User: The target is a CheW-like domain-containing protein from Cyanophyceae.

Target sequence: MPLLSPLRLRRLARQEQLRNRQTLITFQLGSYCFGLPVDRARRVFSWAEFQLAQEGGPQLLDTGRLLLGRGIPFQPEGVILLQPGSSEDGLSDQIDNPETGALPIPTQPLLRRLPSSQLQPLPSRYAAQARQRGIVQWIPPVEGQLPLLVFDPHLWPACS

Starting minibinder: RRSLRDWAKVIERQRKIPDLFIADLIVEDMGREGDDPIIRRFVEQYREFRAEIDRRRGLSEEEIDARSREFFDRQLRYIRAAQ

Predicted complex (target, then binder):
Amino acid sequence: MPLLSPLRLRRLARQEQLRNRQTLITFQLGSYCFGLPVDRARRVFSWAEFQLAQEGGPQLLDTGRLLLGRGIPFQPEGVILLQPGSSEDGLSDQIDNPETGALPIPTQPLLRRLPSSQLQPLPSRYAAQARQRGIVQWIPPVEGQLPLLVFDPHLWPACS
Amino acid sequence: RRSLRDWAKVIERQRKIPDLFIADLIVEDMGREGDDPIIRRFVEQYREFRAEIDRRRGLSEEEIDARSREFFDRQLRYIRAAQ
Repeated sequence: MPLLSPLRLRRLARQEQLRNRQTLITFQLGSYCFGLPVDRARRVFSWAEFQLAQEGGPQLLDTGRLLLGRGIPFQPEGVILLQPGSSEDGLSDQIDNPETGALPIPTQPLLRRLPSSQLQPLPSRYAAQARQRGIVQWIPPVEGQLPLLVFDPHLWPACS
Repeated sequence: RRSLRDWAKVIERQRKIPDLFIADLIVEDMGREGDDPIIRRFVEQYREFRAEIDRRRGLSEEEIDARSREFFDRQLRYIRAAQ
């Protein structure tokens, strides 16, 4: 199973800064494609790896509730360990930080590198609703393709 | 520039797990391009449908899903008949 290590994720984020591109970890949920900027991920596990490592570890988030406003059952294929929003010291806090969330995803993650200019802001009338889900940018559907929705977990509400 | 056939494919995909927020985004995008009277009719019908869902506060997720699937199925039939 491919593993996105912290070192690889940091290299991809660095490369993105140098070239005016954005690298996204993408997956499908329902009939939609979602993308997470790589600088928002610490590590990506396969589901099997996460289950083996799971003892008192990070909280498993409800991906459907966060992105689509409802619980959606799925068999996870991967888990994205998210960067903490308020704990920017990085190395010493990250593994043991209880605020670090683990986001299960239903498909193998695919890396997509896109020019930053291809990502469009959401229409302003929907900005408030989009921010509740953390959705910040999108690519509208083209030629019948699924839309791509870019989300930022740092925008998610801290309390439920 | 997207064709009526391309839009029908997008609408068809909305039926599996309807999410009215994402549908709102897609319909807004459709309305930006539309001089096509078939697309303009769909956008207006969607806005009426969406307002009715908002007026009926307290609908369950299952009720909203059922109404959304019914709406999109009906609209797909109209759009496909116009091709």

Advisor: All structures and outcomes here are computed rather than measured, with each effect coming from a comparison of predicted interfaces.

User: What do the swaps R13Q and Q14M do in the binder's first helix?

Advisor: This variant is predicted to bind more tightly and becomes the best design so far. Q13 gives up arginine's hydrogen bond to the target's G144 backbone, keeps the S31 backbone bond and L146 contact, and now packs against S31. M14 loses glutamine's hydrogen bond to target Y32 and only grazes the surface. These contacts don't readily explain the gain.

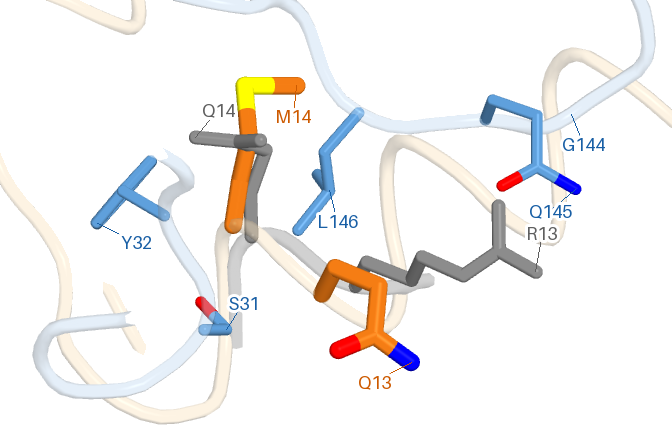
R13Q and Q14M near target S31, Y32, G144 and L146, with old side chains gray, new ones orange and target residues blue. The close-ups each come from a single predicted structure, whose polar contacts are dashed; a bond that most other predictions lack is treated as absent in the text.

User: And I17T, in the following loop?

Advisor: It outperforms the best design so far in silico and is carried forward. Isoleucine lay against target G30 and I72. Threonine leaves I72, nestles against G30, S31 and Y32, and adds hydrogen bonds to S31's side chain and backbone. Its hydroxyl probably suits this polar spot, although binder D19 loses some packing.

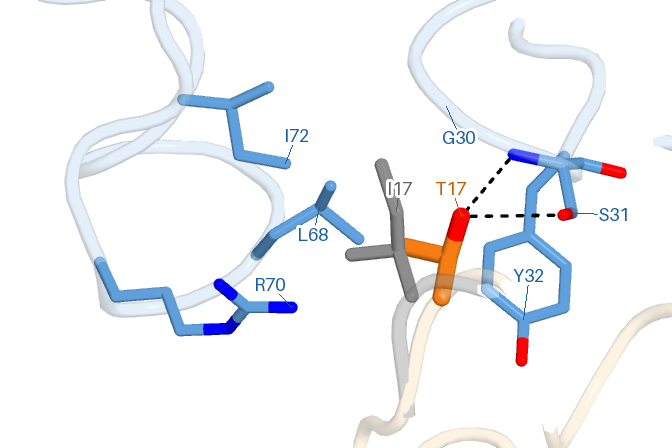
I17T beside target G30, S31, Y32 and I72.

User: What about K16E, F21L and D29V together?

Advisor: Predicted binding is better, so all three stay. At the end of helix 1, E16 settles against target S31, which lysine hardly reached. In helix 2, L21 keeps phenylalanine's contacts with target Q129, A130 and R133, while V29 stays on W138 and trades P140 for P141. Removing a charge from that nonpolar patch may help, but no swap is isolated. Elsewhere, binder Q13 gains contacts and E28 loses its salt bridge to target R125.

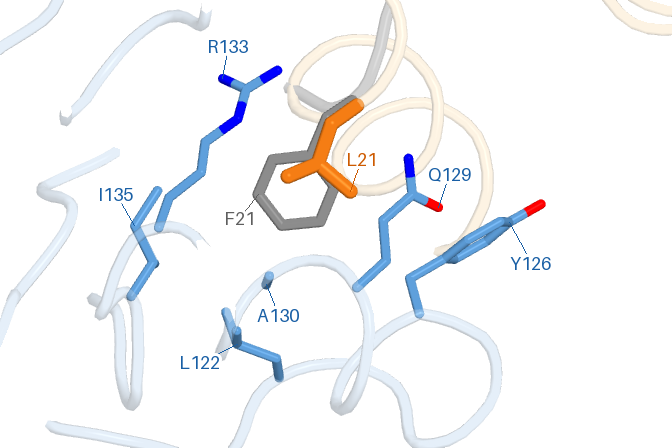
F21L among target Y126, Q129, A130 and R133.

User: What happens with Q13A?

Advisor: The score is essentially level, and Q13 stays. Alanine keeps the main-chain hydrogen bond to target S31 but loses glutamine's other bond there and its packing on S31, Y32 and L146. Those side-chain contacts appear dispensable.

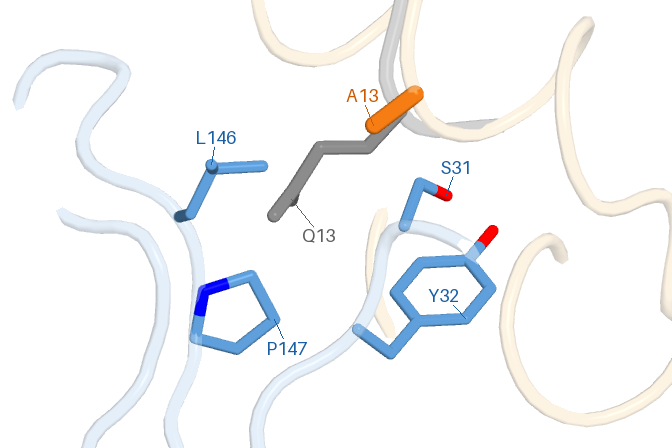
Q13A near target S31, Y32 and L146.

User: And E28Q, in helix 2?

Advisor: Predicted binding is about the same, so E28 remains. Glutamine rests on target P123 and Y126 just as glutamate does, suggesting that the negative charge is unnecessary.

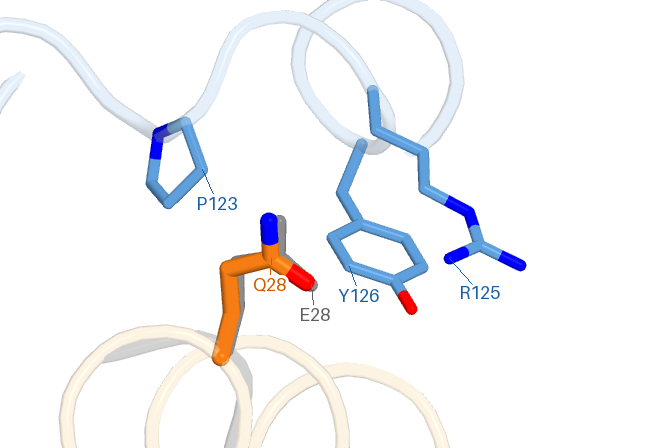
E28Q beside target P123, R125 and Y126.

User: How does E61D fare in helix 4?

Advisor: It ties in silico and is not adopted. The shorter acid loses the salt bridge to target R65 and touches R70 instead, so that bridge seems to add little.

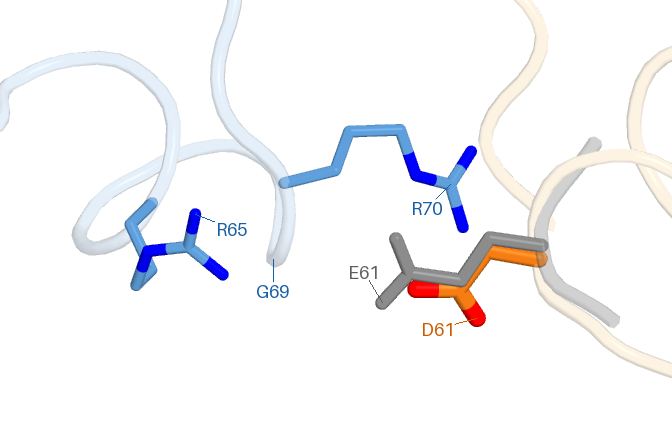
E61D near target R65 and R70.

User: What does E28M do?

Advisor: It is predicted to bind far more weakly and is dropped. Glutamate lay against target P123 and Y126, but with methionine the binder cannot be placed reliably. Since glutamine is tolerated, a polar tip may matter here, though no contacts are available to confirm that.

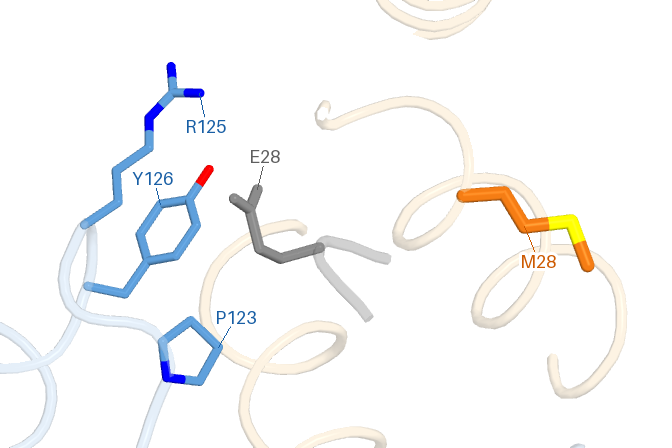
E28M laid onto the earlier design's pose, beside target P123, R125 and Y126.

User: What about W7Q, L21W and E28D?

Advisor: The combination is far inferior by the score and is set aside. In helix 1, W7 covered target P141, E143 and G144, whereas glutamine makes no lasting contact. W21 keeps leucine's partners and adds target L122, I135 and a hydrogen bond to Q129. D28 leaves P123, stays on Y126 and forms a salt bridge with R125. Losing W7's broad ring may outweigh these additions, but any of the swaps could be responsible.

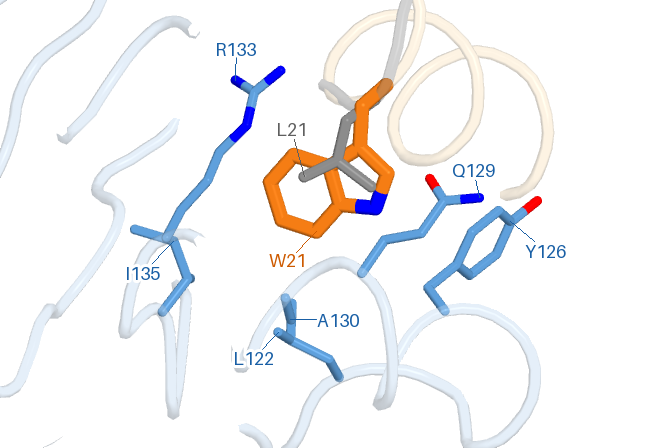
L21W among target L122, Q129, A130, R133 and I135.

User: And reversing a charge in helix 1 with K9E?

Advisor: The prediction hardly moves, and K9 stays. Both side chains merely brush target L146, which probably explains why the charge matters so little.

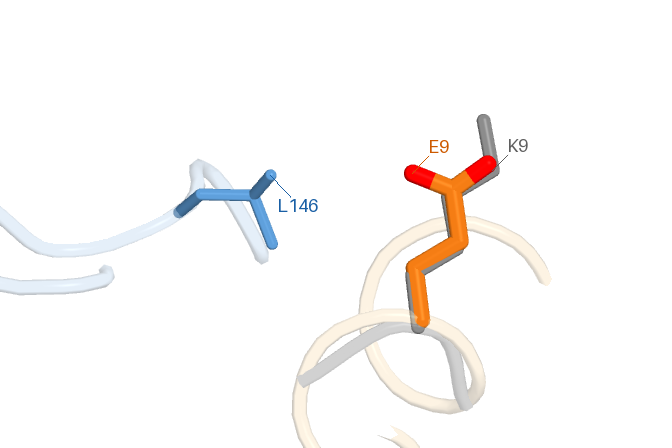
K9E near target L146.

User: How do L21F, R32E and E33Q do in helix 2?

Advisor: They match the best design so far in silico without replacing it. F21 adds target Y126 to leucine's contacts, while binder L25 loses target L122. Binder R32 only skimmed target P123, and E32 has no stable partner. Q33, like glutamate, packs against target V142 and hydrogen-bonds to the E143 backbone, an interaction that needs no charge.

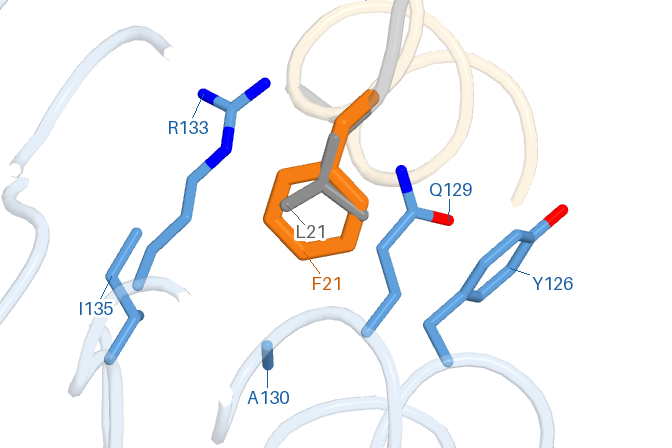
L21F among target Y126, Q129, A130 and R133.

User: What about D65S in helix 4?

Advisor: There is no clear change in predicted binding, and the binder keeps D65. Serine gives up the salt bridge and most of the packing with target R70, while binder V10 picks up target P141. This bridge also looks optional.

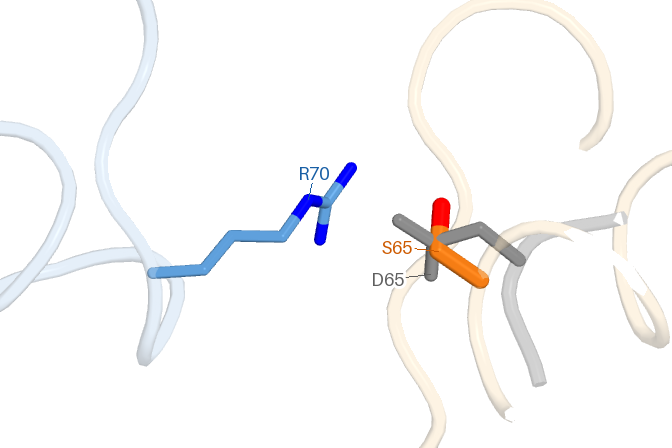
D65S beside target R70.

User: And D19A, L21I and E33D?

Advisor: This variant badly underperforms in silico and is discarded. It yields no trustworthy binding arrangement, so only the old contacts are known: loop residue D19 touched target L68 and formed a salt bridge with R133, L21 lay on Q129, A130 and R133, and E33 reached V142 and E143. Losing the bridge is one plausible cause, but the swaps cannot be separated.

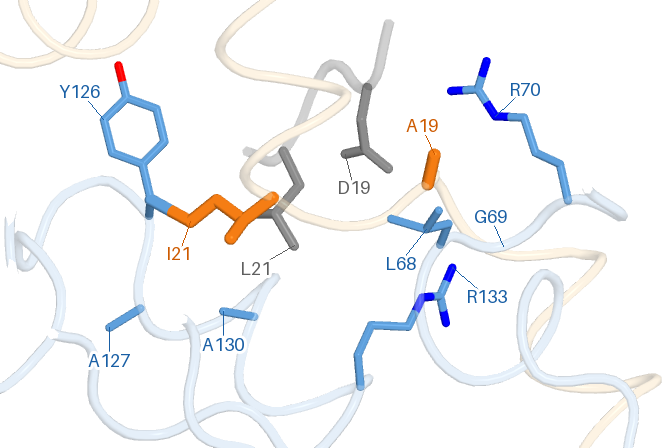
L21I and D19A near target L68, A130 and R133.

User: What do V10R, D19W and L21N do?

Advisor: Predicted binding is much worse, and none is kept. R10 trades valine's contact with target G144 for packing and a hydrogen bond at P141. W19 spreads over target L29, Y32, L68, R70 and I72 but loses the R133 salt bridge. N21 leaves Q129, A130 and R133 to bond with the target's L68 backbone. The new contacts may be poor compensation for releasing that target helix.

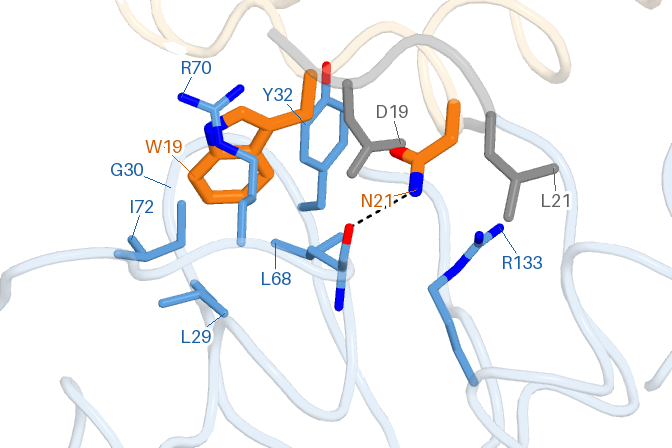
D19W and L21N near target Y32, L68, R70, I72 and R133.

User: How about I26R, E28L and R32E?

Advisor: By the score they are far inferior, so the best design so far stands. No dependable pose emerges. I26 packed against target P141, where a charged arginine may fit poorly, and leucine removes the polar tip of E28, as methionine does. R32E, which changes a marginal contact and is tolerated in another combination, seems a less likely cause.

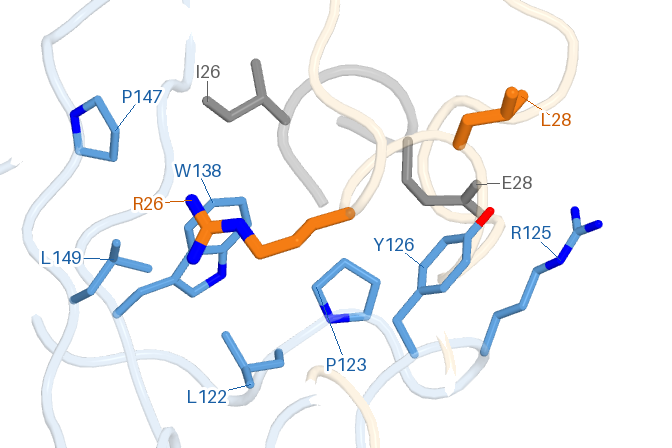
I26R and E28L laid onto the earlier design's pose, near target P123, Y126, W138 and L149.

User: And V10A with E28R?

Advisor: The pair is predicted to bind more weakly and is not retained. Alanine loses valine's contact with target G144, and R28 keeps Y126 but leaves P123. Binder W7 and Q13 also lose contacts, though others appear elsewhere. Reduced packing or a positive charge near target R125 could each contribute.

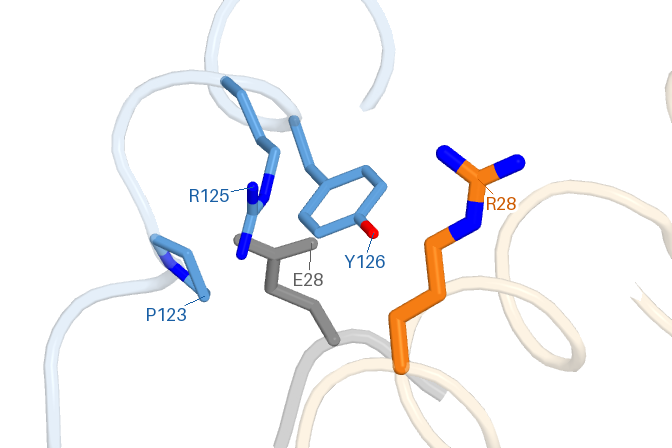
E28R beside target P123, R125 and Y126.

User: What does D65A do?

Advisor: It performs about equally in silico and is not taken up. Alanine still touches target R70 without the salt bridge, and binder V10 again gains target P141. As with serine, the acid appears expendable.

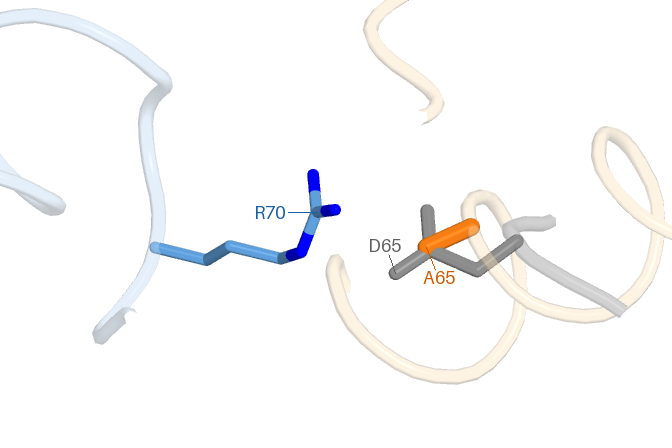
D65A beside target R70.

User: Which design comes out best overall?

Advisor: The one carrying R13Q, Q14M, K16E, I17T, F21L and D29V. It is predicted to bind far better than the starting design, with a confidently modelled interface.

Its sequence is: RRSLRDWAKVIEQMRETPDLLIADLIVEVMGREGDDPIIRRFVEQYREFRAEIDRRRGLSEEEIDARSREFFDRQLRYIRAAQ

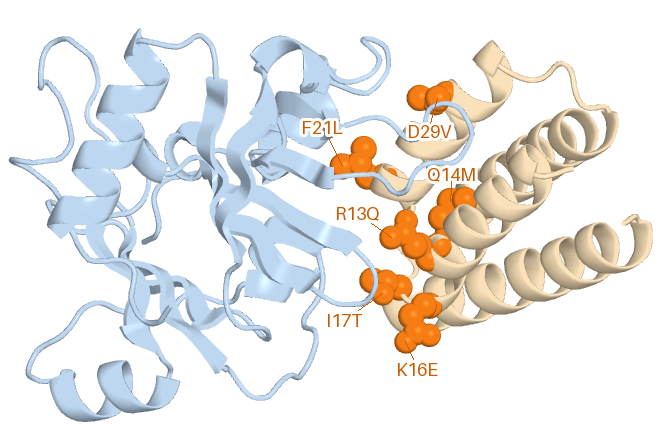
The final complex, with the target pale blue, the binder pale orange and side chains that differ from the start as orange spheres.

User: What does this target want from a binder?

Advisor: The predictions favor threonine at binder position 17, hydrogen-bonding to target S31. They also favor a nonpolar face on helix 2: leucine or phenylalanine at 21 against target Q129, A130 and R133, with I22, L25, I26 and V29 covering target Y32, L149, L122, Y126, W138 and P141. Binder position 28 does best with glutamate or glutamine beside target P123 and Y126.

Binder W7 and V10 on the target's P141 to G144 loop, and D19 paired with target R133, look worth keeping, although they change only in combinations. Binder positions 9, 13, 61 and 65 tolerate the swaps tried.

The predictions argue against methionine at 28 and, less certainly, against leucine, aspartate or arginine there, arginine at 26, and replacing D19 and L21 together. Extra contacts alone do not guarantee better predicted binding.